A tyrosine projects from a helix of the target, the polymerase nucleotidyl transferase domain-containing protein of Candidatus Desantisbacteria, at a site that combines hydrophobic side chains with charged ones. The binder is a 91-residue minibinder. All structures and binding outcomes described here are computed rather than measured.

Target sequence: MNNTPIEILSKRGLIEKFCKKNGIIFLGVFGSFARNETKEESDIDILAKFEHIGGLLEFIRVEYELSDLLGRKVDLVEEKGIPDLLKERIEKEIMPIYERRR

Starting binder: MVELREIKDVKIPLRRGSRIQRLYEAEGFTFRAVLSKSLILRIKGFDEKSNGFFHQIRLPKKYKKLSDEELIEIMEEKVREVAEELIKEHQ

Folding the sequences together gives this model.
Amino acid sequence: MNNTPIEILSKRGLIEKFCKKNGIIFLGVFGSFARNETKEESDIDILAKFEHIGGLLEFIRVEYELSDLLGRKVDLVEEKGIPDLLKERIEKEIMPIYERRR
Amino acid sequence: MVELREIKDVKIPLRRGSRIQRLYEAEGFTFRAVLSKSLILRIKGFDEKSNGFFHQIRLPKKYKKLSDEELIEIMEEKVREVAEELIKEHQ
């Protein structure tokens, strides 16, 4: 099985360009890829924080384009939409792959 | 009762592992509902201020035998429930 976090890190420059283009200020990987618990057809669960997002259709476009960029199906979650129950778990396992600094 | 309207004029490809995908709107909220072949229903969307939300619901495995039309009815019921909760929170 390929190590998905390593594959993502090799594309760091492309991810940075993509995030800047799309108003993304944070991306982090969580879920099954942070754990050795899933098998075939695992999606990459990615948490995104947007500075600006135009709505559902733009969000879907970003998800699909990010999937194309990473070469694997991305299941994108917007930060404000995370259920409170899951926030603690995600904080413990999240692996940042892009973060805007000022 | 919240009235859902399906967003039909946009082609969104069905992803691998998914059985049904529908987009809806209600009272300024937008919803993407995706039912996996394993009967996990994910409802993601945005409120009228562009804040995201996400709900995940596991449907009983015995529902695998249902037709897509029957599953769509169940899916819409769940989306309506989520919409009602969100609207209540914003009032």
């Amino acid at each position: 099985m390929n190590n998905t976090p390593i594959e993502i890190l090799s594309k760091r420059g492309l991810i940075e360009k993509f995030c800047k283009k799309n108003g993304i200020i944070f991306l982090g990987v969580f879920g099954s890829f942070a754990r050795n618990e899933t098998k075939e057809e695992s999606d990459i669960d990615i948490l995104a924080k947007f500075e600006h997002i135009g709505g559902l259709l733009e969000f879907i476009r970003v998800e699909y384009e990010l999937s194309d960029l990473l070469g694997r199906k991305v299941d994108l979650v917007e930060e404000k939409g995370i259920p409170d129950l899951l926030k603690e778990r995600i904080e413990k396992e999240i692996m940042p792959i892009y973060e805007r600094r000022r | 009762m919240v009235e859902l309207r399906e967003i039909k004029d946009v082609k969104i490809p069905l992803r691998r592992g998914s059985r049904i995908q529908r987009l809806y709107e209600a009272e300024g909220f937008t919803f993407r509902a995706v039912l996996s072949k394993s009967l996990i229903l994910r409802i993601k969307g945005f409120d009228e201020k562009s804040n995201g939300f996400f709900h995940q619901i596991r449907l009983p495995k015995k529902y695998k035998k249902l037709s897509d039309e029957e599953l769509i009815e169940i899916m819409e019921e769940k989306v309506r429930e989520v919409a009602e909760e969100l609207i209540k929170e914003h009032q």

At the start, a binder loop carrying Ile12, Pro13 and Arg15 lies against that tyrosine, target Tyr64. The binder's strands cover target Leu56, Phe59 and Ile60 and reach Asp75 and Gly81. Each round makes replacements in the template, the best binder so far.

Round 1 combines Arg15Asp, Thr30Met and Lys44Ile. The modelled interface deteriorates sharply, and no reliable binding mode is predicted. In the template, binder Arg15 and Lys44 form salt bridges with target Glu63 and Asp75, respectively, while binder Thr30 rests on target Leu56. Removing positive charges from this acidic patch is a likely cause, although the replacements cannot be separated.

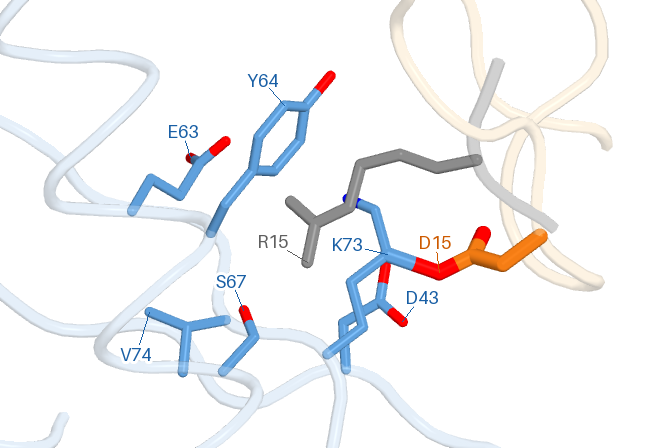
Arg15Asp near target Asp43, Glu63, Tyr64, Ser67, Lys73 and Val74, with the old side chain gray, the new one orange and target residues blue. These views use one predicted model apiece and draw its polar contacts as dashes; the text follows the consensus of the predictions, so the two can differ.

With Arg15Glu, Gln21Tyr and Gly45Leu in round 2, the modelled interface again deteriorates greatly, leaving the binder's placement uncertain. Binder Gln21 and Gly45 only graze the target, whereas Arg15 hydrogen-bonds to target Ser67 and the Val74 backbone. Glutamate cannot match arginine as a hydrogen-bond donor, and the added bulk elsewhere may also interfere.

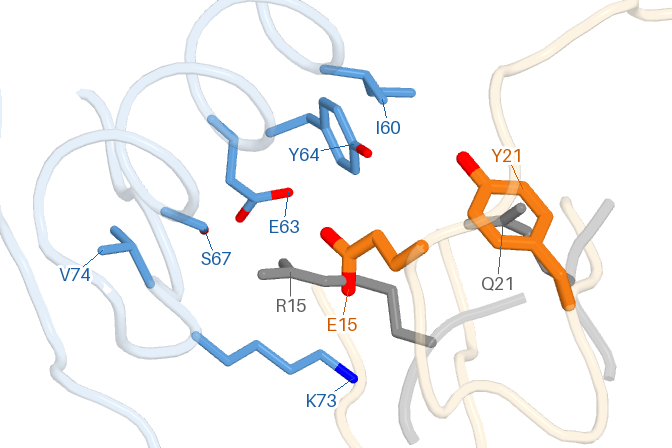
Arg15Glu and Gln21Tyr with target Ile60, Glu63, Tyr64, Ser67, Lys73 and Val74.

Round 3 introduces Thr30Gln, Arg32His and Glu76Lys, and the modelled interface improves. Binder Gln30 keeps threonine's contact with target Leu56 and adds a hydrogen bond to its backbone, plausibly through longer reach. Binder His32 stays against target Leu56 and Ile60 but gives up arginine's salt bridge to Glu63 and hydrogen bond to Tyr64. Binder position 76 makes no lasting contact in either form. No single replacement can be credited, and all three enter the template.

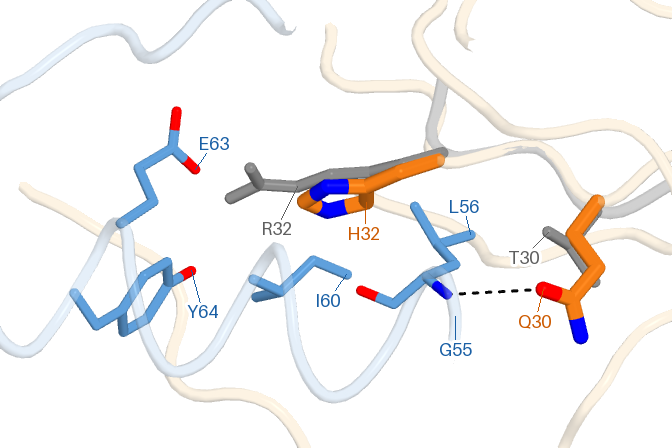
Arg32His and Thr30Gln with target Gly55, Leu56, Ile60, Glu63 and Tyr64.

Arg16Glu and Gly52Pro follow in round 4, where the modelled interface deteriorates. Binder position 16 keeps its backbone hydrogen bond to target Lys73. Proline, which lacks an amide hydrogen, touches target Glu78, Lys80 and Gly81 but loses glycine's backbone bonds to Glu78 and Gly81. Binder Gln30 and Ser50 also lose hydrogen bonds, and Phe46 leaves target Glu78, suggesting a wider shift.

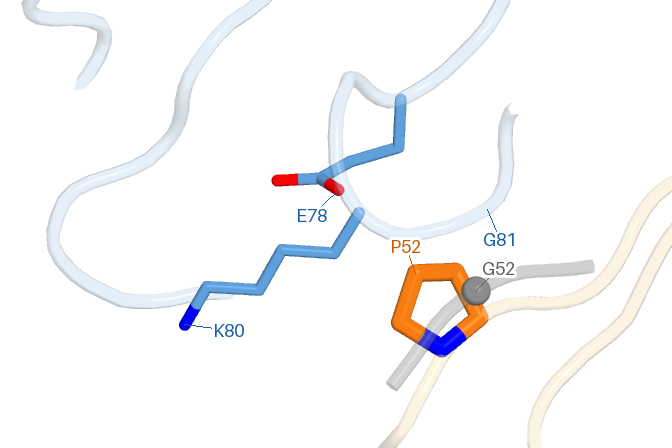
Gly52Pro with target Glu78, Lys80 and Gly81.

Round 5 pairs Pro13Met with Ser50Ile, and the modelled interface deteriorates severely. Binder Met13 still touches target Tyr64 but loses the backbone hydrogen bond to it, and binder Ile50 exchanges a bond to the target Ile53 backbone for nonpolar contact. Binder Ile12 also leaves target Tyr64, and Arg15 releases target Ser67, so proline's rigidity may help shape the loop.

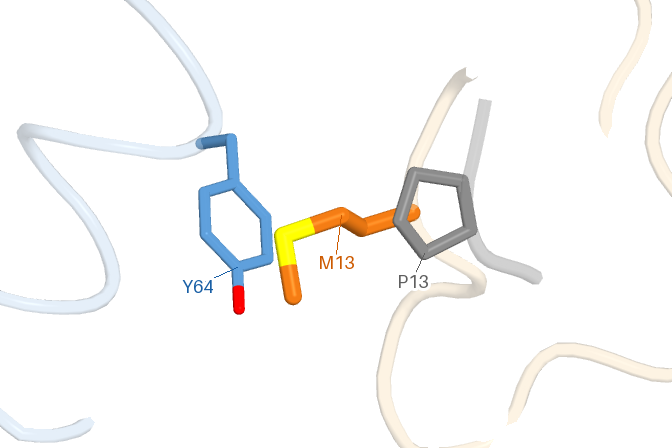
Pro13Met beside target Tyr64.

In round 6, Ile12Leu, Gly17Ala and His32Leu bring a large deterioration of the modelled interface. Binder Leu12 retains target Ile60 but not Tyr64, while binder Leu32 covers the same residues as histidine. Hydrogen bonds from binder Arg15 to target Ser67 and from binder Gln30 to target Leu56 disappear. Binder position 17 has no stable contact, though alanine could restrict the loop's conformation.

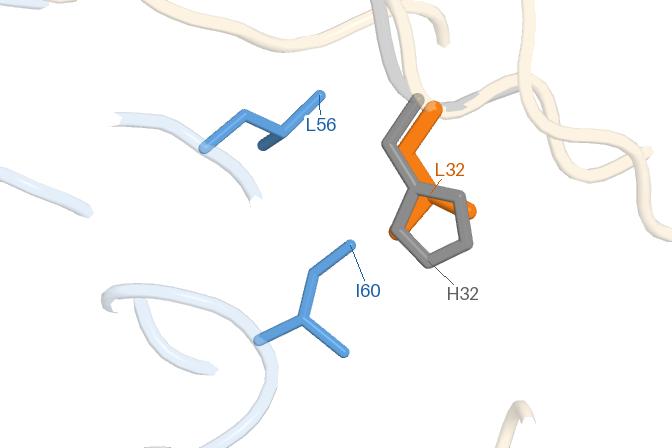
His32Leu beside target Leu56 and Ile60.

Round 7 tests Arg15Lys and Phe46Gly. The modelled interface deteriorates sharply, with no dependable arrangement of the complex. In the template, binder Phe46 sits among target Ile53, Leu56, Phe59 and Glu78, a largely hydrophobic surface that glycine cannot fill. Lysine keeps the charge of binder Arg15 but lacks its broad guanidinium group. Either loss could be responsible.

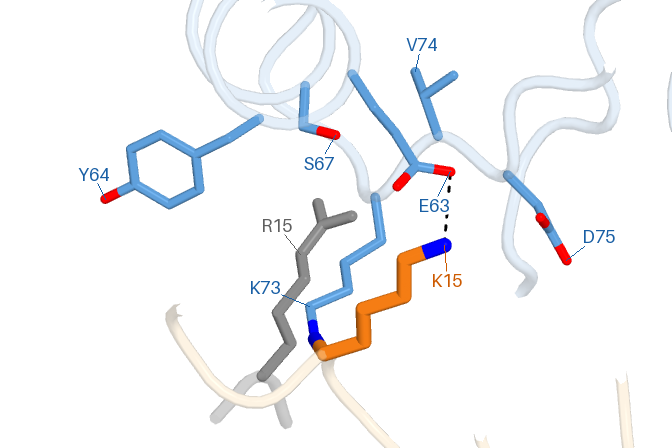
Arg15Lys with target Glu63, Tyr64, Ser67, Lys73, Val74 and Asp75.

Under Ile12Leu and Arg15Pro in round 8, the modelled interface deteriorates greatly. This time binder Leu12 keeps both target Ile60 and Tyr64. Binder Pro15 only brushes target Tyr64 and Lys73 and makes none of arginine's hydrogen bonds, so it is the likelier cause. Binder Gln30 and Ser50 lose their bonds to the target backbone too.

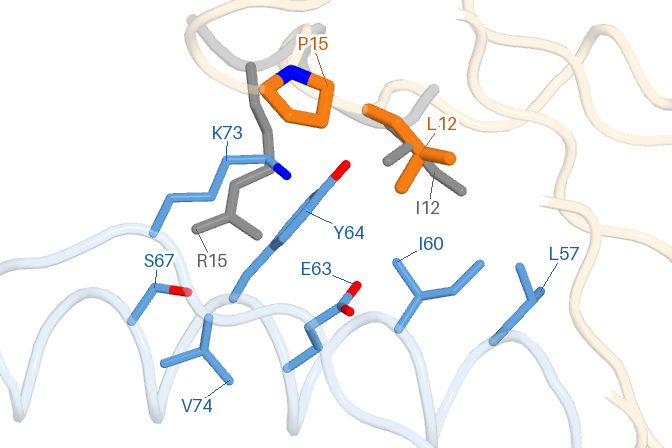
Arg15Pro and Ile12Leu with target Leu57, Ile60, Glu63, Tyr64, Ser67, Lys73 and Val74.

Round 9 brings Gln30Tyr and Phe54Trp, and the modelled interface deteriorates. Binder Tyr30 touches target Leu56 without bonding to its backbone. Binder Trp54 lies on target Val77 and Leu86, giving up phenylalanine's contact with Pro83 and its main-chain bond to Gly81. The larger rings apparently do not compensate for the lost hydrogen bonds.

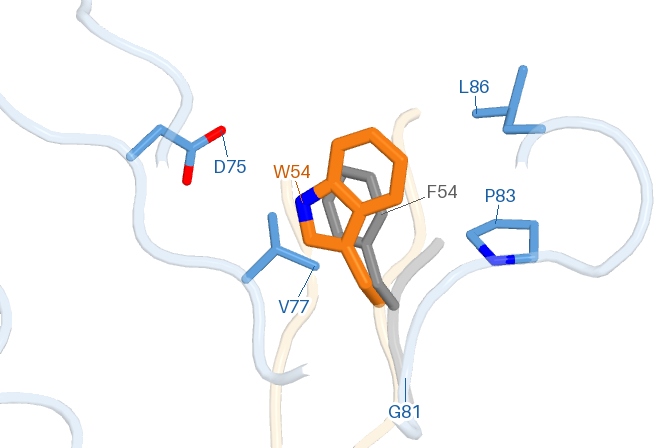
Phe54Trp with target Asp75, Val77, Gly81, Pro83 and Leu86.

Leu23Val, Phe31Met and Phe54Asn make up round 10, in which the modelled interface also deteriorates. Binder positions 23 and 31 remain marginal to the interface. Binder Asn54 loses the contact with target Pro83 and the main-chain bond to Gly81. Together with the tryptophan result, this suggests that phenylalanine has a suitable size and shape to hold the strand in place.

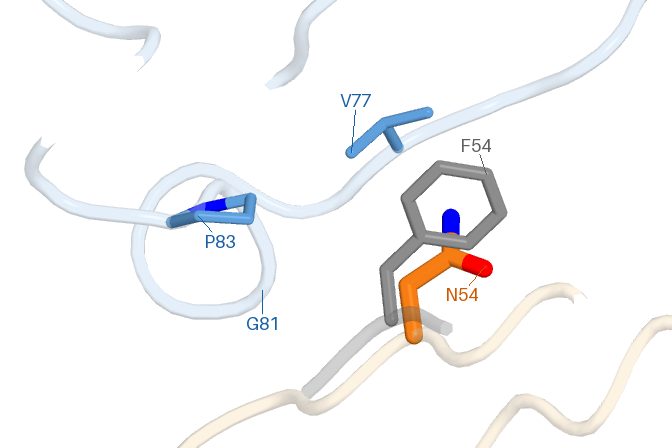
Phe54Asn with target Val77, Gly81 and Pro83.

Round 11 joins Arg15Glu to Arg16Lys, and the modelled interface deteriorates severely. Binder Glu15 gains a salt bridge to target Lys73 and a hydrogen bond to Tyr64, but sits near the like-charged Glu63 and loses the bonds to Ser67 and Val74. Binder position 16 loses its backbone bond to target Lys73. Repulsion and lost bonds probably outweigh the gains.

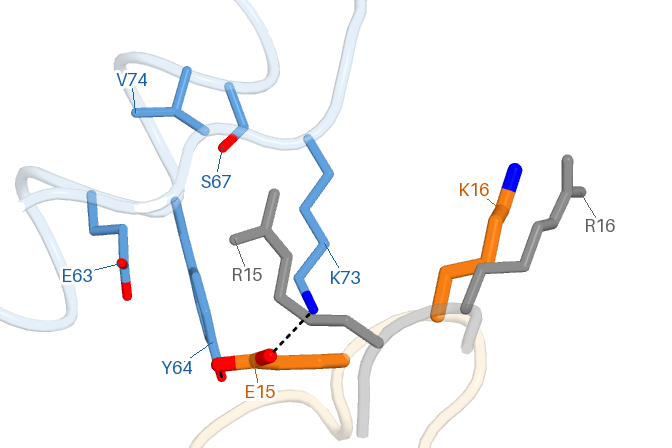
Arg15Glu and Arg16Lys with target Glu63, Tyr64, Ser67, Lys73 and Val74.

With Ser18Asp and Ile20Val in round 12, the modelled interface improves. At binder position 18, a hydrogen bond to target Lys73 becomes a salt bridge, while position 20 has no persistent contact before or after. Binder Arg15 now lies against target Glu63 and close to the charge of Lys73, which the new aspartate may help offset. Charge pairing is the likelier explanation, though it is not isolated. Both replacements join the template.

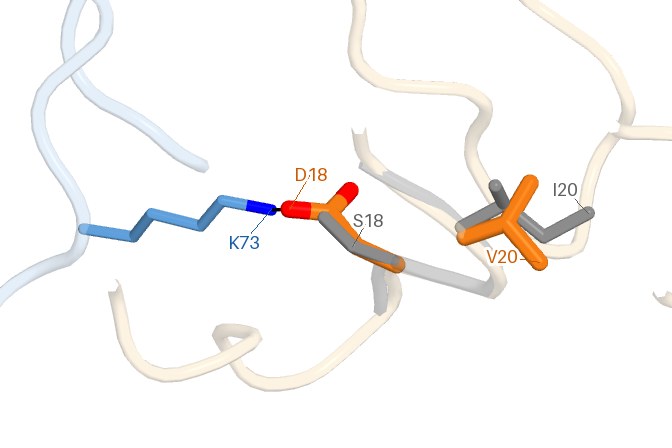
Ser18Asp and Ile20Val with target Lys73.

Round 13 applies Arg15Gly, Arg42Asn and Gly52Arg. The modelled interface deteriorates greatly, and the binder cannot be placed with confidence. In the template, binder Arg15 forms salt bridges with target Glu63 and Asp75, and binder Arg42 also pairs with Asp75. Both charges are removed, and a bulky residue at binder position 52 may disturb the backbone bonds there.

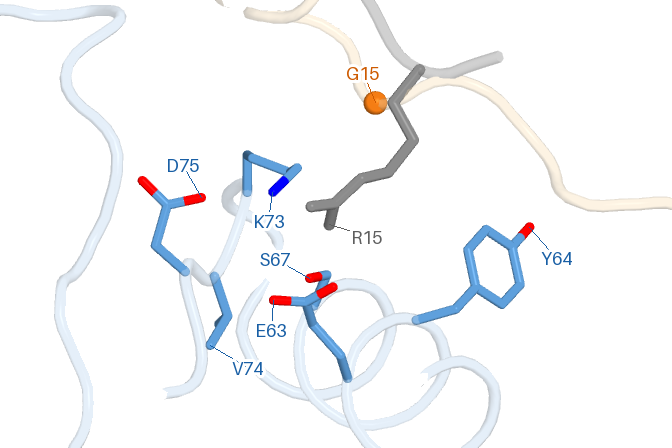
Arg15Gly with target Glu63, Tyr64, Ser67, Lys73, Val74 and Asp75.

After Leu23Phe and Lys44Glu in round 14, the modelled interface deteriorates sharply. Binder Phe23 gains contact with target Ile60. Binder Glu44, however, forfeits lysine's salt bridges to target Glu63 and Asp75 and its bond to the Leu76 backbone, and puts a negative charge beside Glu63. This reversal probably dominates, and binder Val10, Gln30 and Gly52 lose contacts as well.

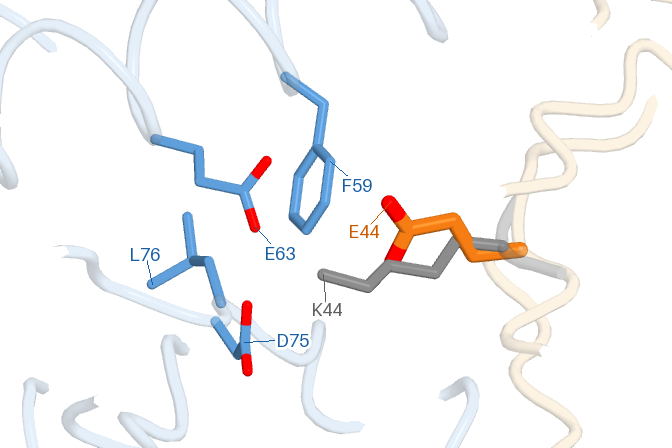
Lys44Glu with target Phe59, Glu63, Asp75 and Leu76.

Round 15 combines Asp18Gly and Asn51Phe, giving a large deterioration of the modelled interface. Binder Phe51 rests on target Lys80, which asparagine only skims, but binder Gly18 loses the salt bridge to target Lys73. Binder Arg15 also ceases to press against target Glu63. This is consistent with the aspartate helping to position the loop.

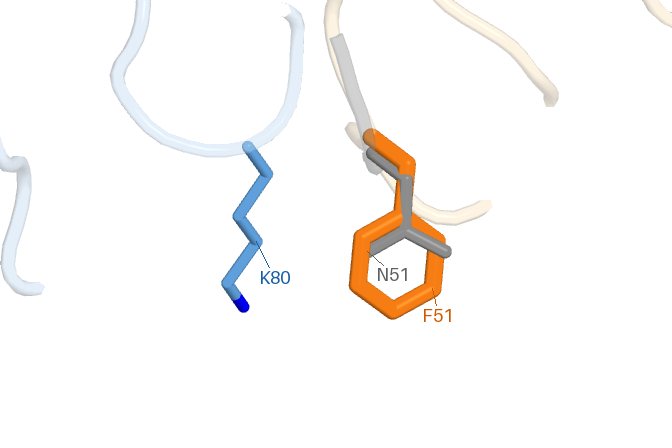
Asn51Phe beside target Lys80.

Arg16Glu and Gly52Pro return in round 16, and the modelled interface is essentially unchanged. As in round 4, binder Glu16 keeps its backbone bond, while Pro52 trades hydrogen bonds for contact with target Glu78, Lys80 and Gly81. These contacts do not explain why the newer template tolerates the pair better. Neither replacement is kept.

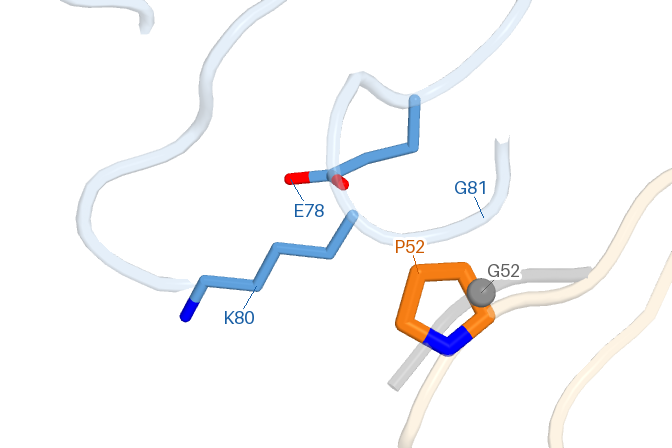
Gly52Pro alongside target Glu78, Lys80 and Gly81.

Round 17 pairs Arg16Glu with Phe53Tyr, and the modelled interface holds about level. Binder position 16 still bonds to target Lys73 through its backbone, which may explain why glutamate is tolerated, and binder position 53 remains in glancing contact with target Gly81. Contacts gained by binder Ser50 and Phe54 may balance those lost by Gln30 and Phe46. The template stays as it is.

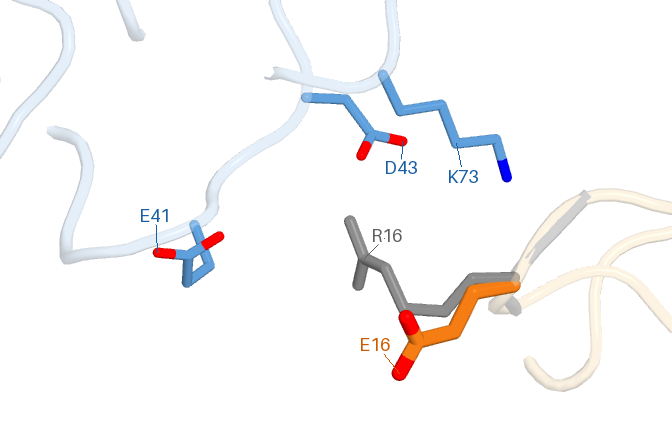
Arg16Glu with target Glu41, Asp43 and Lys73.

The best design is the template from round 12, carrying Ser18Asp, Ile20Val, Thr30Gln, Arg32His and Glu76Lys. Its modelled interface is greatly improved over the start and is predicted with confidence.

Final binder: MVELREIKDVKIPLRRGDRVQRLYEAEGFQFHAVLSKSLILRIKGFDEKSNGFFHQIRLPKKYKKLSDEELIEIMKEKVREVAEELIKEHQ

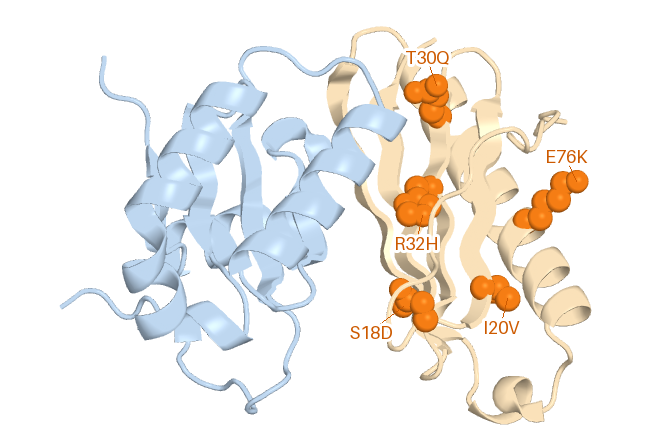
The whole final complex, with the target pale blue, the binder pale orange and side chains that differ from the start as orange spheres.

The predictions favor a binder that matches the target's charges locally: Arg15, Arg42 and Lys44 facing the acidic patch of target Glu63 and Asp75, and Asp18 facing target Lys73. They favor binder Ile12 and Pro13 against target Tyr64, and binder Gln30 and His32 over target Leu56, with the glutamine reaching its backbone. Phenylalanine suits binder position 46, against target Ile53, Leu56 and Phe59, and position 54, against target Val77 and Pro83. Glycine at binder position 52 preserves backbone bonds to target Glu78 and Gly81, although proline is tolerated in one template.

Because the replacements come in groups, these preferences are inferences. The predictions disfavor every design that replaces binder Arg15, even with lysine. They also argue against acidic side chains beside target Glu63, removal of the ring at binder position 46, and, in most cases, added bulk that costs a backbone hydrogen bond.